# Nanobody mutations against a Sordariomycetes DNA repair protein

The target is a DNA repair protein from Sordariomycetes, or possibly one domain of it: MTSTTPLEDAIRAKVMAAFNPQTLEIYNDSHLHSHHKAMQGSTSRETHFRLVITSDVFQSKMQPTRHRMVYALLRDEMAREGGIHALQLKTLTPEEEERQMLKKQKAAEAAEAEAQKTEETLPPQSTT

The starting binder is a nanobody, numbered sequentially along its chain: EVQLVESGGGLVQAGGSLRLSCVASGIIVEDNFMAWYRQPPGNERDWVATIFGRFINLADSVKGRFTVSRDNAKNTLYLQMNSLEPEDTATYYCWDSTSDIWGQGTLVTVSS

Here is the predicted structure of the unmutated complex.
Amino acid sequence: MTSTTPLEDAIRAKVMAAFNPQTLEIYNDSHLHSHHKAMQGSTSRETHFRLVITSDVFQSKMQPTRHRMVYALLRDEMAREGGIHALQLKTLTPEEEERQMLKKQKAAEAAEAEAQKTEETLPPQSTT
Amino acid sequence: EVQLVESGGGLVQAGGSLRLSCVASGIIVEDNFMAWYRQPPGNERDWVATIFGRFINLADSVKGRFTVSRDNAKNTLYLQMNSLEPEDTATYYCWDSTSDIWGQGTLVTVSS
Repeated sequence: MTSTTPLEDAIRAKVMAAFNPQTLEIYNDSHLHSHHKAMQGSTSRETHFRLVITSDVFQSKMQPTRHRMVYALLRDEMAREGGIHALQLKTLTPEEEERQMLKKQKAAEAAEAEAQKTEETLPPQSTT
Repeated sequence: EVQLVESGGGLVQAGGSLRLSCVASGIIVEDNFMAWYRQPPGNERDWVATIFGRFINLADSVKGRFTVSRDNAKNTLYLQMNSLEPEDTATYYCWDSTSDIWGQGTLVTVSS
């Protein structure tokens, strides 16, 4: 079996080995940019990526330091012709990921409660 | 010597827009790993954005509202801030990683 996503496979292998992440999400957004003039004549289908990486290796490190760690790890993939052209990073510690999930949950619960409260008190209206 | 000078801050109503500038001397903005930070009143500095070459990353709290760009001819880094919220009130700084130099900051106040 031959992979049809060799660059994504390489990113996954390198990130898993170097960062041992609790969460690794790799999104290939290259298809959203296939008509871009800079991509004319290119056969690469793997040029625009978004990575979500949650790992203990980011503990006590500021975001620019975490980004530099990823850039250093993926230097060859970023430099080569037909490689990574755009790279979006979300780099978290497990504690940060947990706090973000809890914050999102509480915000969703509050928004749902406010929407329900508004529905209960809103008088019937005509649509225009 | 390396100097970074921020400007463009001011008072704006919620929902409004501002563009901040960071004019650099002593370094080449295009070649350097740089960042935007902000310090809300009474709080620690928070990371906002990182730029290195063509690679830009933004904090989740500002994604979709802020963008980063640069003008290499003017050796200037920009932060475009749209859909501003009161929580965006802070002094904004640019920072260069190689020299570890910070600008003096520009105050942004977002009123509701």

All structures here are predicted, and each outcome is computed from the modelled interface rather than measured.

## CDR2 at the target's H85 loop and H67–Y71 helix

What happens when R54->S shortens an arginine in the binder's CDR2?

Result: The mutation is predicted to be neutral, so the starting design remains the running best. R54 hydrogen-bonds to the backbone of target M78, I84 and H85 and rests against H85, whereas serine only grazes H85. Those bonds appear to be dispensable.

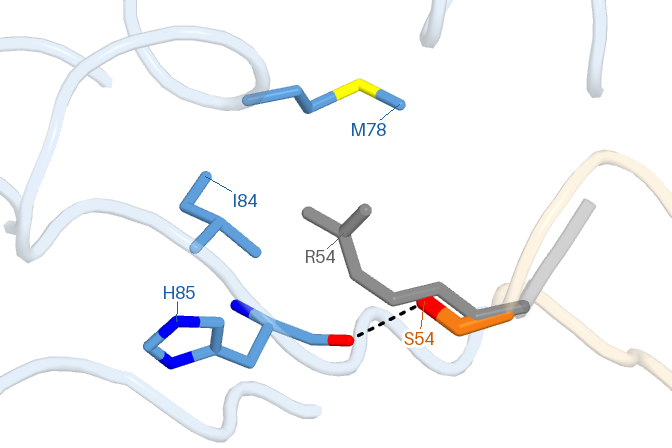
R54->S near target M78, I84 and H85, with the old side chain in gray, the new one in orange and target residues in blue. Dashes in these pictures mark polar contacts in a single prediction; the text counts only contacts that most of the models share.

How does the binder respond to T50->R, which puts a long, positive side chain in CDR2?

Result: This is a large predicted loss. T50 hydrogen-bonds to target H67, but the variant cannot be placed reliably on the target, so its contacts are unknown. Arginine may be too bulky for the space beside this helix.

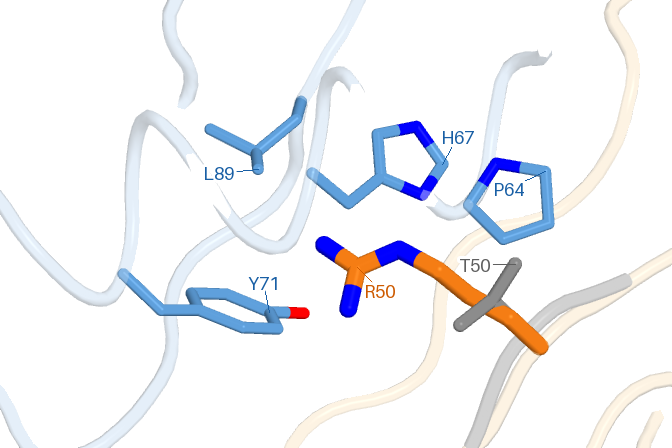
T50->R, overlaid on the earlier design's pose, with target P64, H67, Y71 and L89.

What about a short, negative side chain at the same position, T50->D?

Result: The prediction is neutral, and T50 stays. Aspartate keeps a hydrogen bond to target H67 and lies against P64 and H67. A small polar residue seems sufficient here.

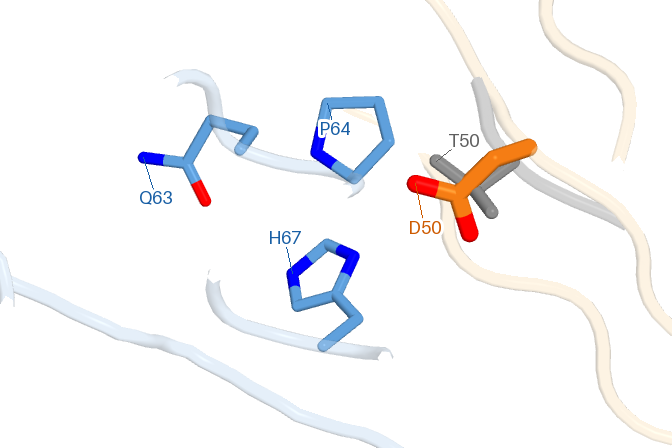
T50->D beside target Q63, P64 and H67.

What does R54->P do to the binder's CDR2 loop?

Result: Proline is predicted to be deleterious. The arginine's bonds to the target backbone disappear, and no lasting contact replaces them. Serine gives up the same bonds without penalty, so the likelier cause is proline's restriction of the loop's shape.

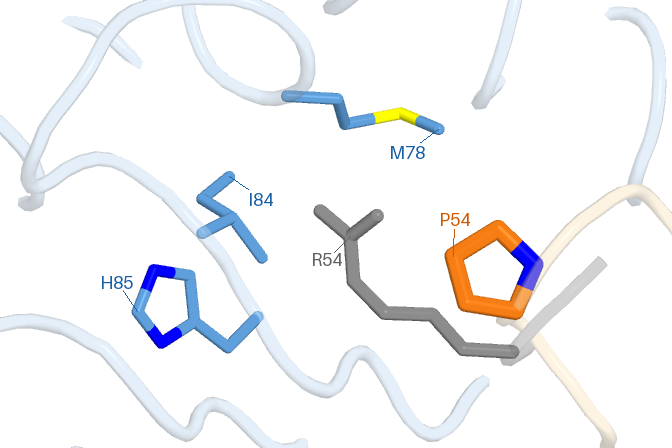
R54->P with target M78, I84 and H85.

How does F52->E, exchanging a CDR2 aromatic ring for an acid, fare?

Result: The variant shows a predicted loss. Glutamate still lies against target Y71, as phenylalanine does, and binder F55 gains contact with target H85. The contacts alone do not explain the loss, but a charged group is probably a poorer partner for the tyrosine ring.

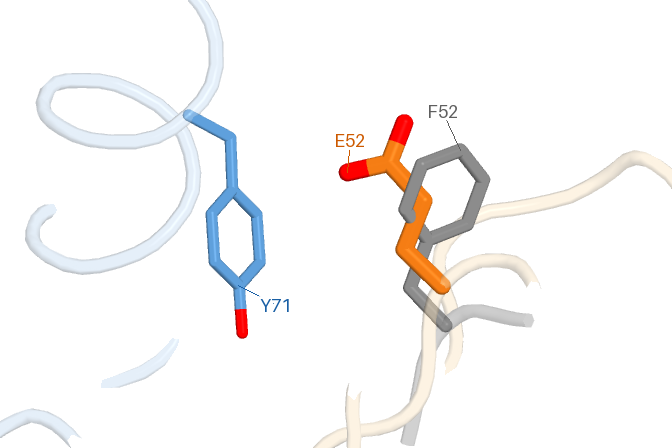
F52->E next to target Y71.

## CDR3 opposite target R68

What follows from S97->R in the binder's CDR3?

Result: It is predicted to be neutral and is not kept. Serine's hydrogen bond to target R68 gives way to an arginine lying against R68, which brings like charges together. The added packing may offset the repulsion.

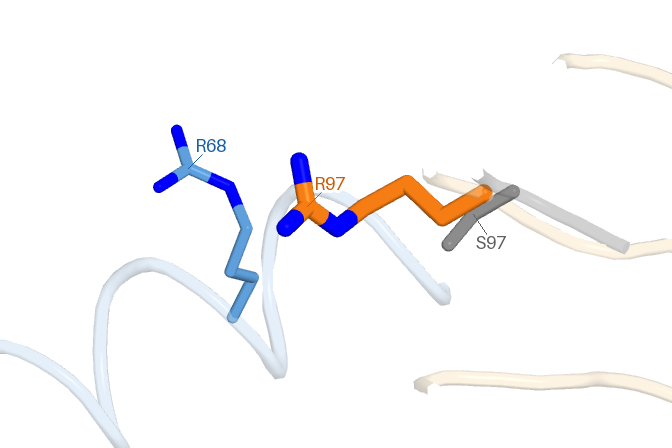
S97->R opposite target R68.

## CDR2 across the target's helix and strand

What if the binder's CDR2 takes R54->N/N57->M together?

Result: A large loss is predicted. In the running best, N57 sits against target H67 and L89 and hydrogen-bonds to Y71 and the L89 backbone. The variant has no dependable binding geometry to compare. Methionine cannot reproduce the amide's bonds, and position 54 tolerates serine, so N57->M is a plausible cause, though neither mutation is tested alone.

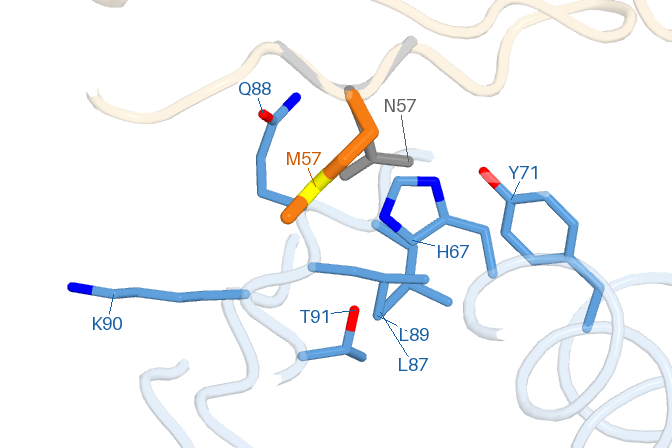
N57->M, overlaid on the earlier design's pose, with target H67, Y71 and L87 through T91.

And how does another CDR2 pair, T50->Y/F55->D, turn out?

Result: The pair is predicted to be strongly deleterious, with no convincing placement on the target. Binder F55 normally covers a hydrophobic patch of target Y71, M78, A86 and L87, where aspartate's charge would be costly to bury. Tyrosine may also crowd the spot where T50 meets target H67. Either mutation, or both, could be responsible.

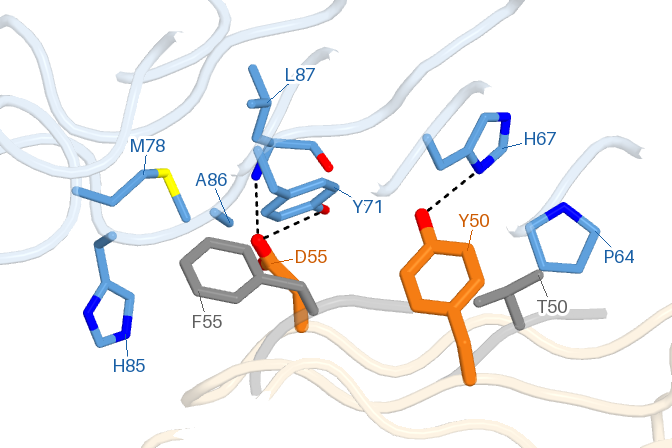
T50->Y/F55->D with target P64, H67, Y71, M78 and H85 through L87.

What comes of F52->W, which enlarges an aromatic side chain in CDR2?

Result: It brings a predicted gain and becomes the running best. Tryptophan meets target Y71 just as phenylalanine does. With the partner unchanged, the benefit may come from a broader ring surface, a reading that also fits the loss with glutamate.

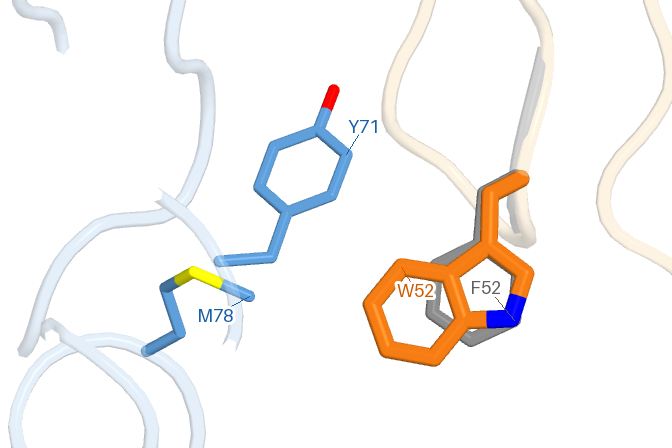
F52->W near target Y71 and M78.

## CDR1 and the target's P64–Y71 helix

With W52 in place, what is the effect of adding a hydroxyl in CDR1 through F33->Y?

Result: The mutation is predicted to be deleterious. Tyrosine keeps phenylalanine's contacts with target P64, R68 and Y71 and adds hydrogen bonds to the backbone of P64 and R68, while binder R54 stops resting on target H85. The new bonds may not repay the cost of fitting a larger, more polar group against the helix.

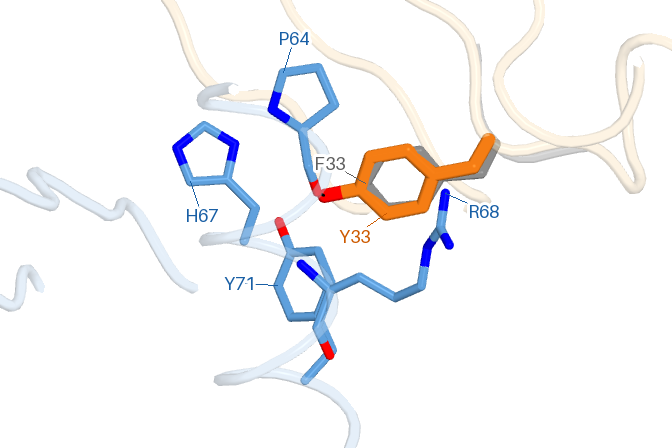
F33->Y against target P64, H67, R68 and Y71.

What if F33->L makes that side chain aliphatic instead?

Result: Leucine is predicted to be beneficial and joins W52 in the running best. It touches the same target residues, P64, R68 and Y71. Elsewhere, binder T50 gains contact with target P64, and binder D60 loses its packing against target K90. A smaller hydrophobic residue may let the helix settle more comfortably.

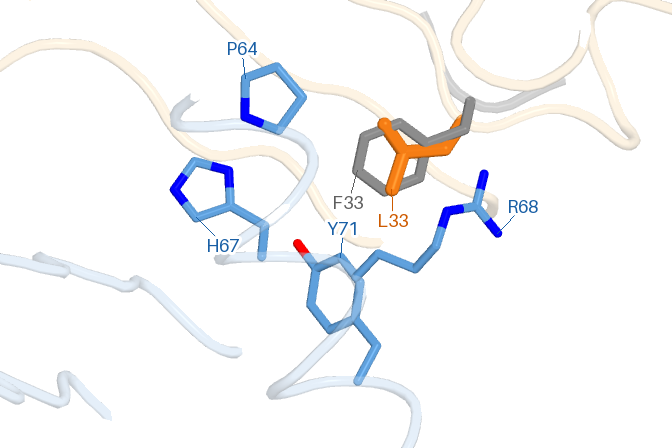
F33->L against target P64, H67, R68 and Y71.

Does V29->I, a conservative mutation earlier in CDR1, make a difference?

Result: The predicted effect is neutral, and V29 is retained. Neither valine nor isoleucine contacts the target consistently. Binder W52 picks up a contact with target M78, without evident benefit.

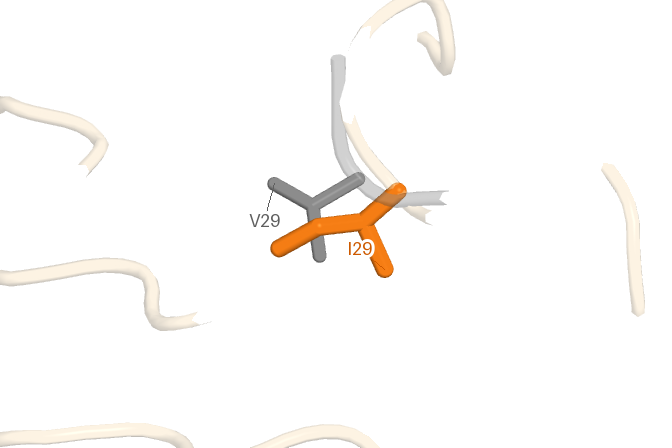
V29->I, with no target residue near enough to draw.

## In and around the hydrophobic contacts

How does the running best respond to R54->S/F55->L in CDR2?

Result: The combination gives a predicted loss. Serine again drops the arginine's backbone bonds and only brushes target H85. Leucine keeps target Y71 and M78 but no longer reaches A86 and L87, and binder L33 loses contact with target Y71. Since R54->S alone is neutral in the starting design, reduced coverage at position 55 is the likelier cause, although the background now differs.

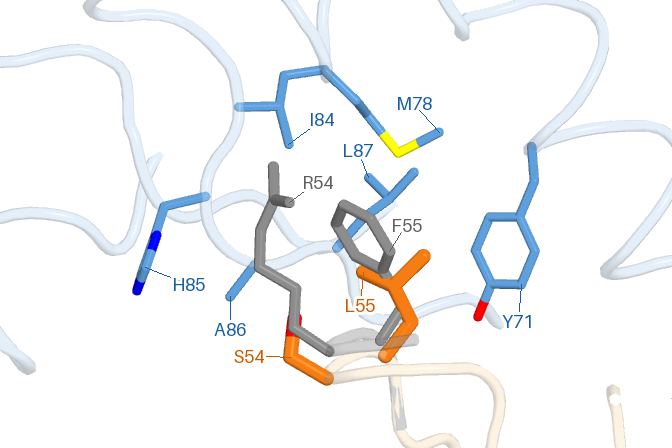
R54->S/F55->L with target Y71, M78 and I84 through L87.

What does L58->Y change, further along the binder's CDR2?

Result: Neither gain nor loss is predicted, so L58 stays. Leucine has no persistent contact with the target, and the larger tyrosine finds none either.

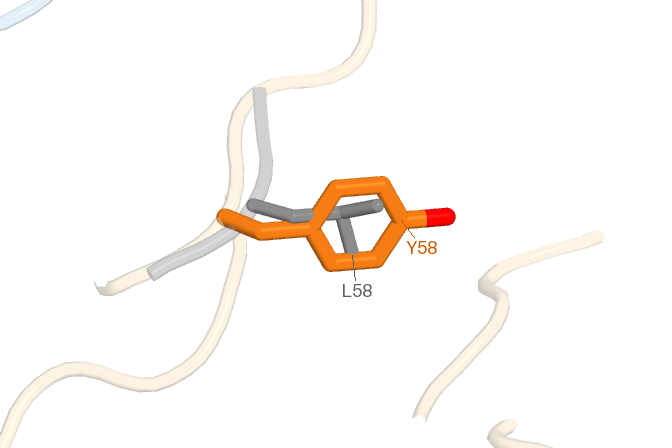
L58->Y, with no target residue within drawing range.

Back in CDR1, how does L33->N, similar in size but polar, compare?

Result: This variant suffers a large predicted loss. Leucine's packing against target P64, R68 and Y71 is replaced by a hydrogen bond to the P64 backbone, and binder W47 loses contact with P64. Together with the tyrosine variant, this suggests that nonpolar fit matters more than hydrogen bonding at position 33.

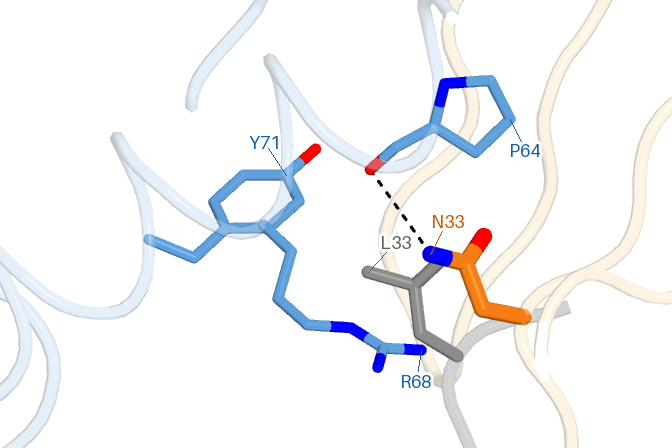
L33->N beside target P64, R68 and Y71.

## Charges in CDR2 and CDR3

What happens when G53->K/S97->E adds a positive residue to CDR2 and a negative one to CDR3?

Result: The pair is predicted to be beneficial, and both mutations enter the running best. At position 97, serine's hydrogen bond to target R68 becomes a salt bridge from glutamate. Position 53 has no stable target contact before or after. The charge pairing is the more visible explanation, but lysine could influence loop shape or overall charge, and no variant separates the two.

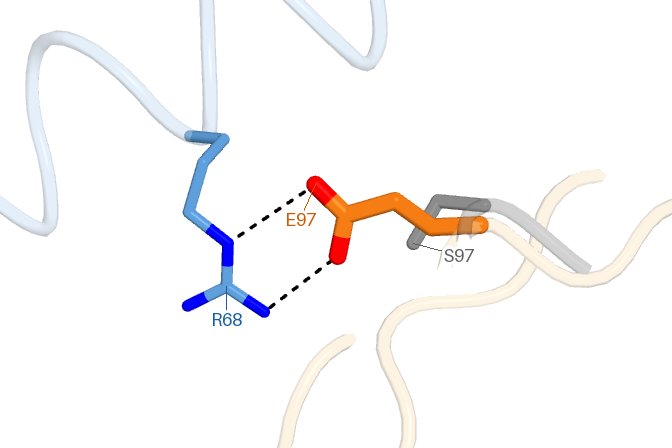
S97->E opposite target R68.

## What this target wants from a binder

The best design overall carries F33->L/F52->W/G53->K/S97->E, a large predicted gain over the start, and its interface is modelled with confidence.

Final sequence: EVQLVESGGGLVQAGGSLRLSCVASGIIVEDNLMAWYRQPPGNERDWVATIWKRFINLADSVKGRFTVSRDNAKNTLYLQMNSLEPEDTATYYCWDETSDIWGQGTLVTVSS

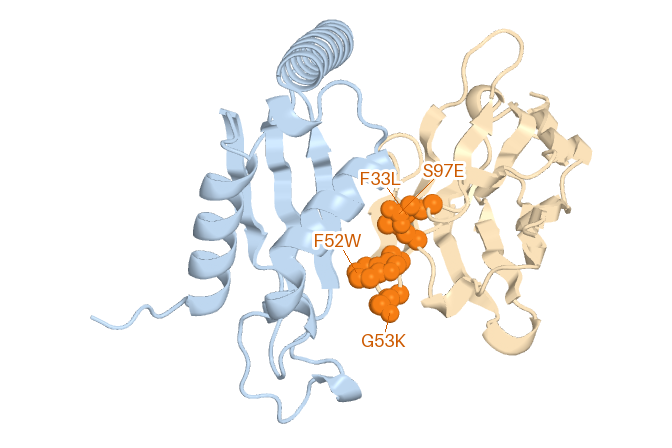
The whole final complex, with the target in pale blue, the binder in pale orange and side chains that differ from the start as orange spheres.

The predictions favor hydrophobic side chains around target Y71, each sized to its place. Binder position 33 does best with a compact leucine, which lies against target R68 and Y71 in the final model. Position 52 prefers the broad ring of tryptophan. At position 55, phenylalanine spans target Y71, M78, A86 and L87, a reach that leucine lacks.

They also favor well-matched polar partners around that core: a small hydrogen-bonding residue at binder position 50 for target H67, and probably asparagine at 57 for target Y71 and the L89 backbone. Glutamate at 97, tested only alongside K53, pairs with target R68.

Other binder residues support the modelled interface but are never varied, so their preferences remain open. In the framework, Y37 meets target M62 and P64, W47 meets Q63, P64 and H67, and D60 forms a salt bridge with K90. In CDR3, W95 rests on target P64.

On the binder, the predictions argue against polar residues at 33, arginine at 50, glutamate at 52 and proline at 54. Replacing F55 or N57 also looks risky, though that evidence comes only from paired mutations. Extra hydrogen bonds are an unreliable guide here, since those of R54 can be removed with little predicted effect and those added at position 33 accompany predicted losses.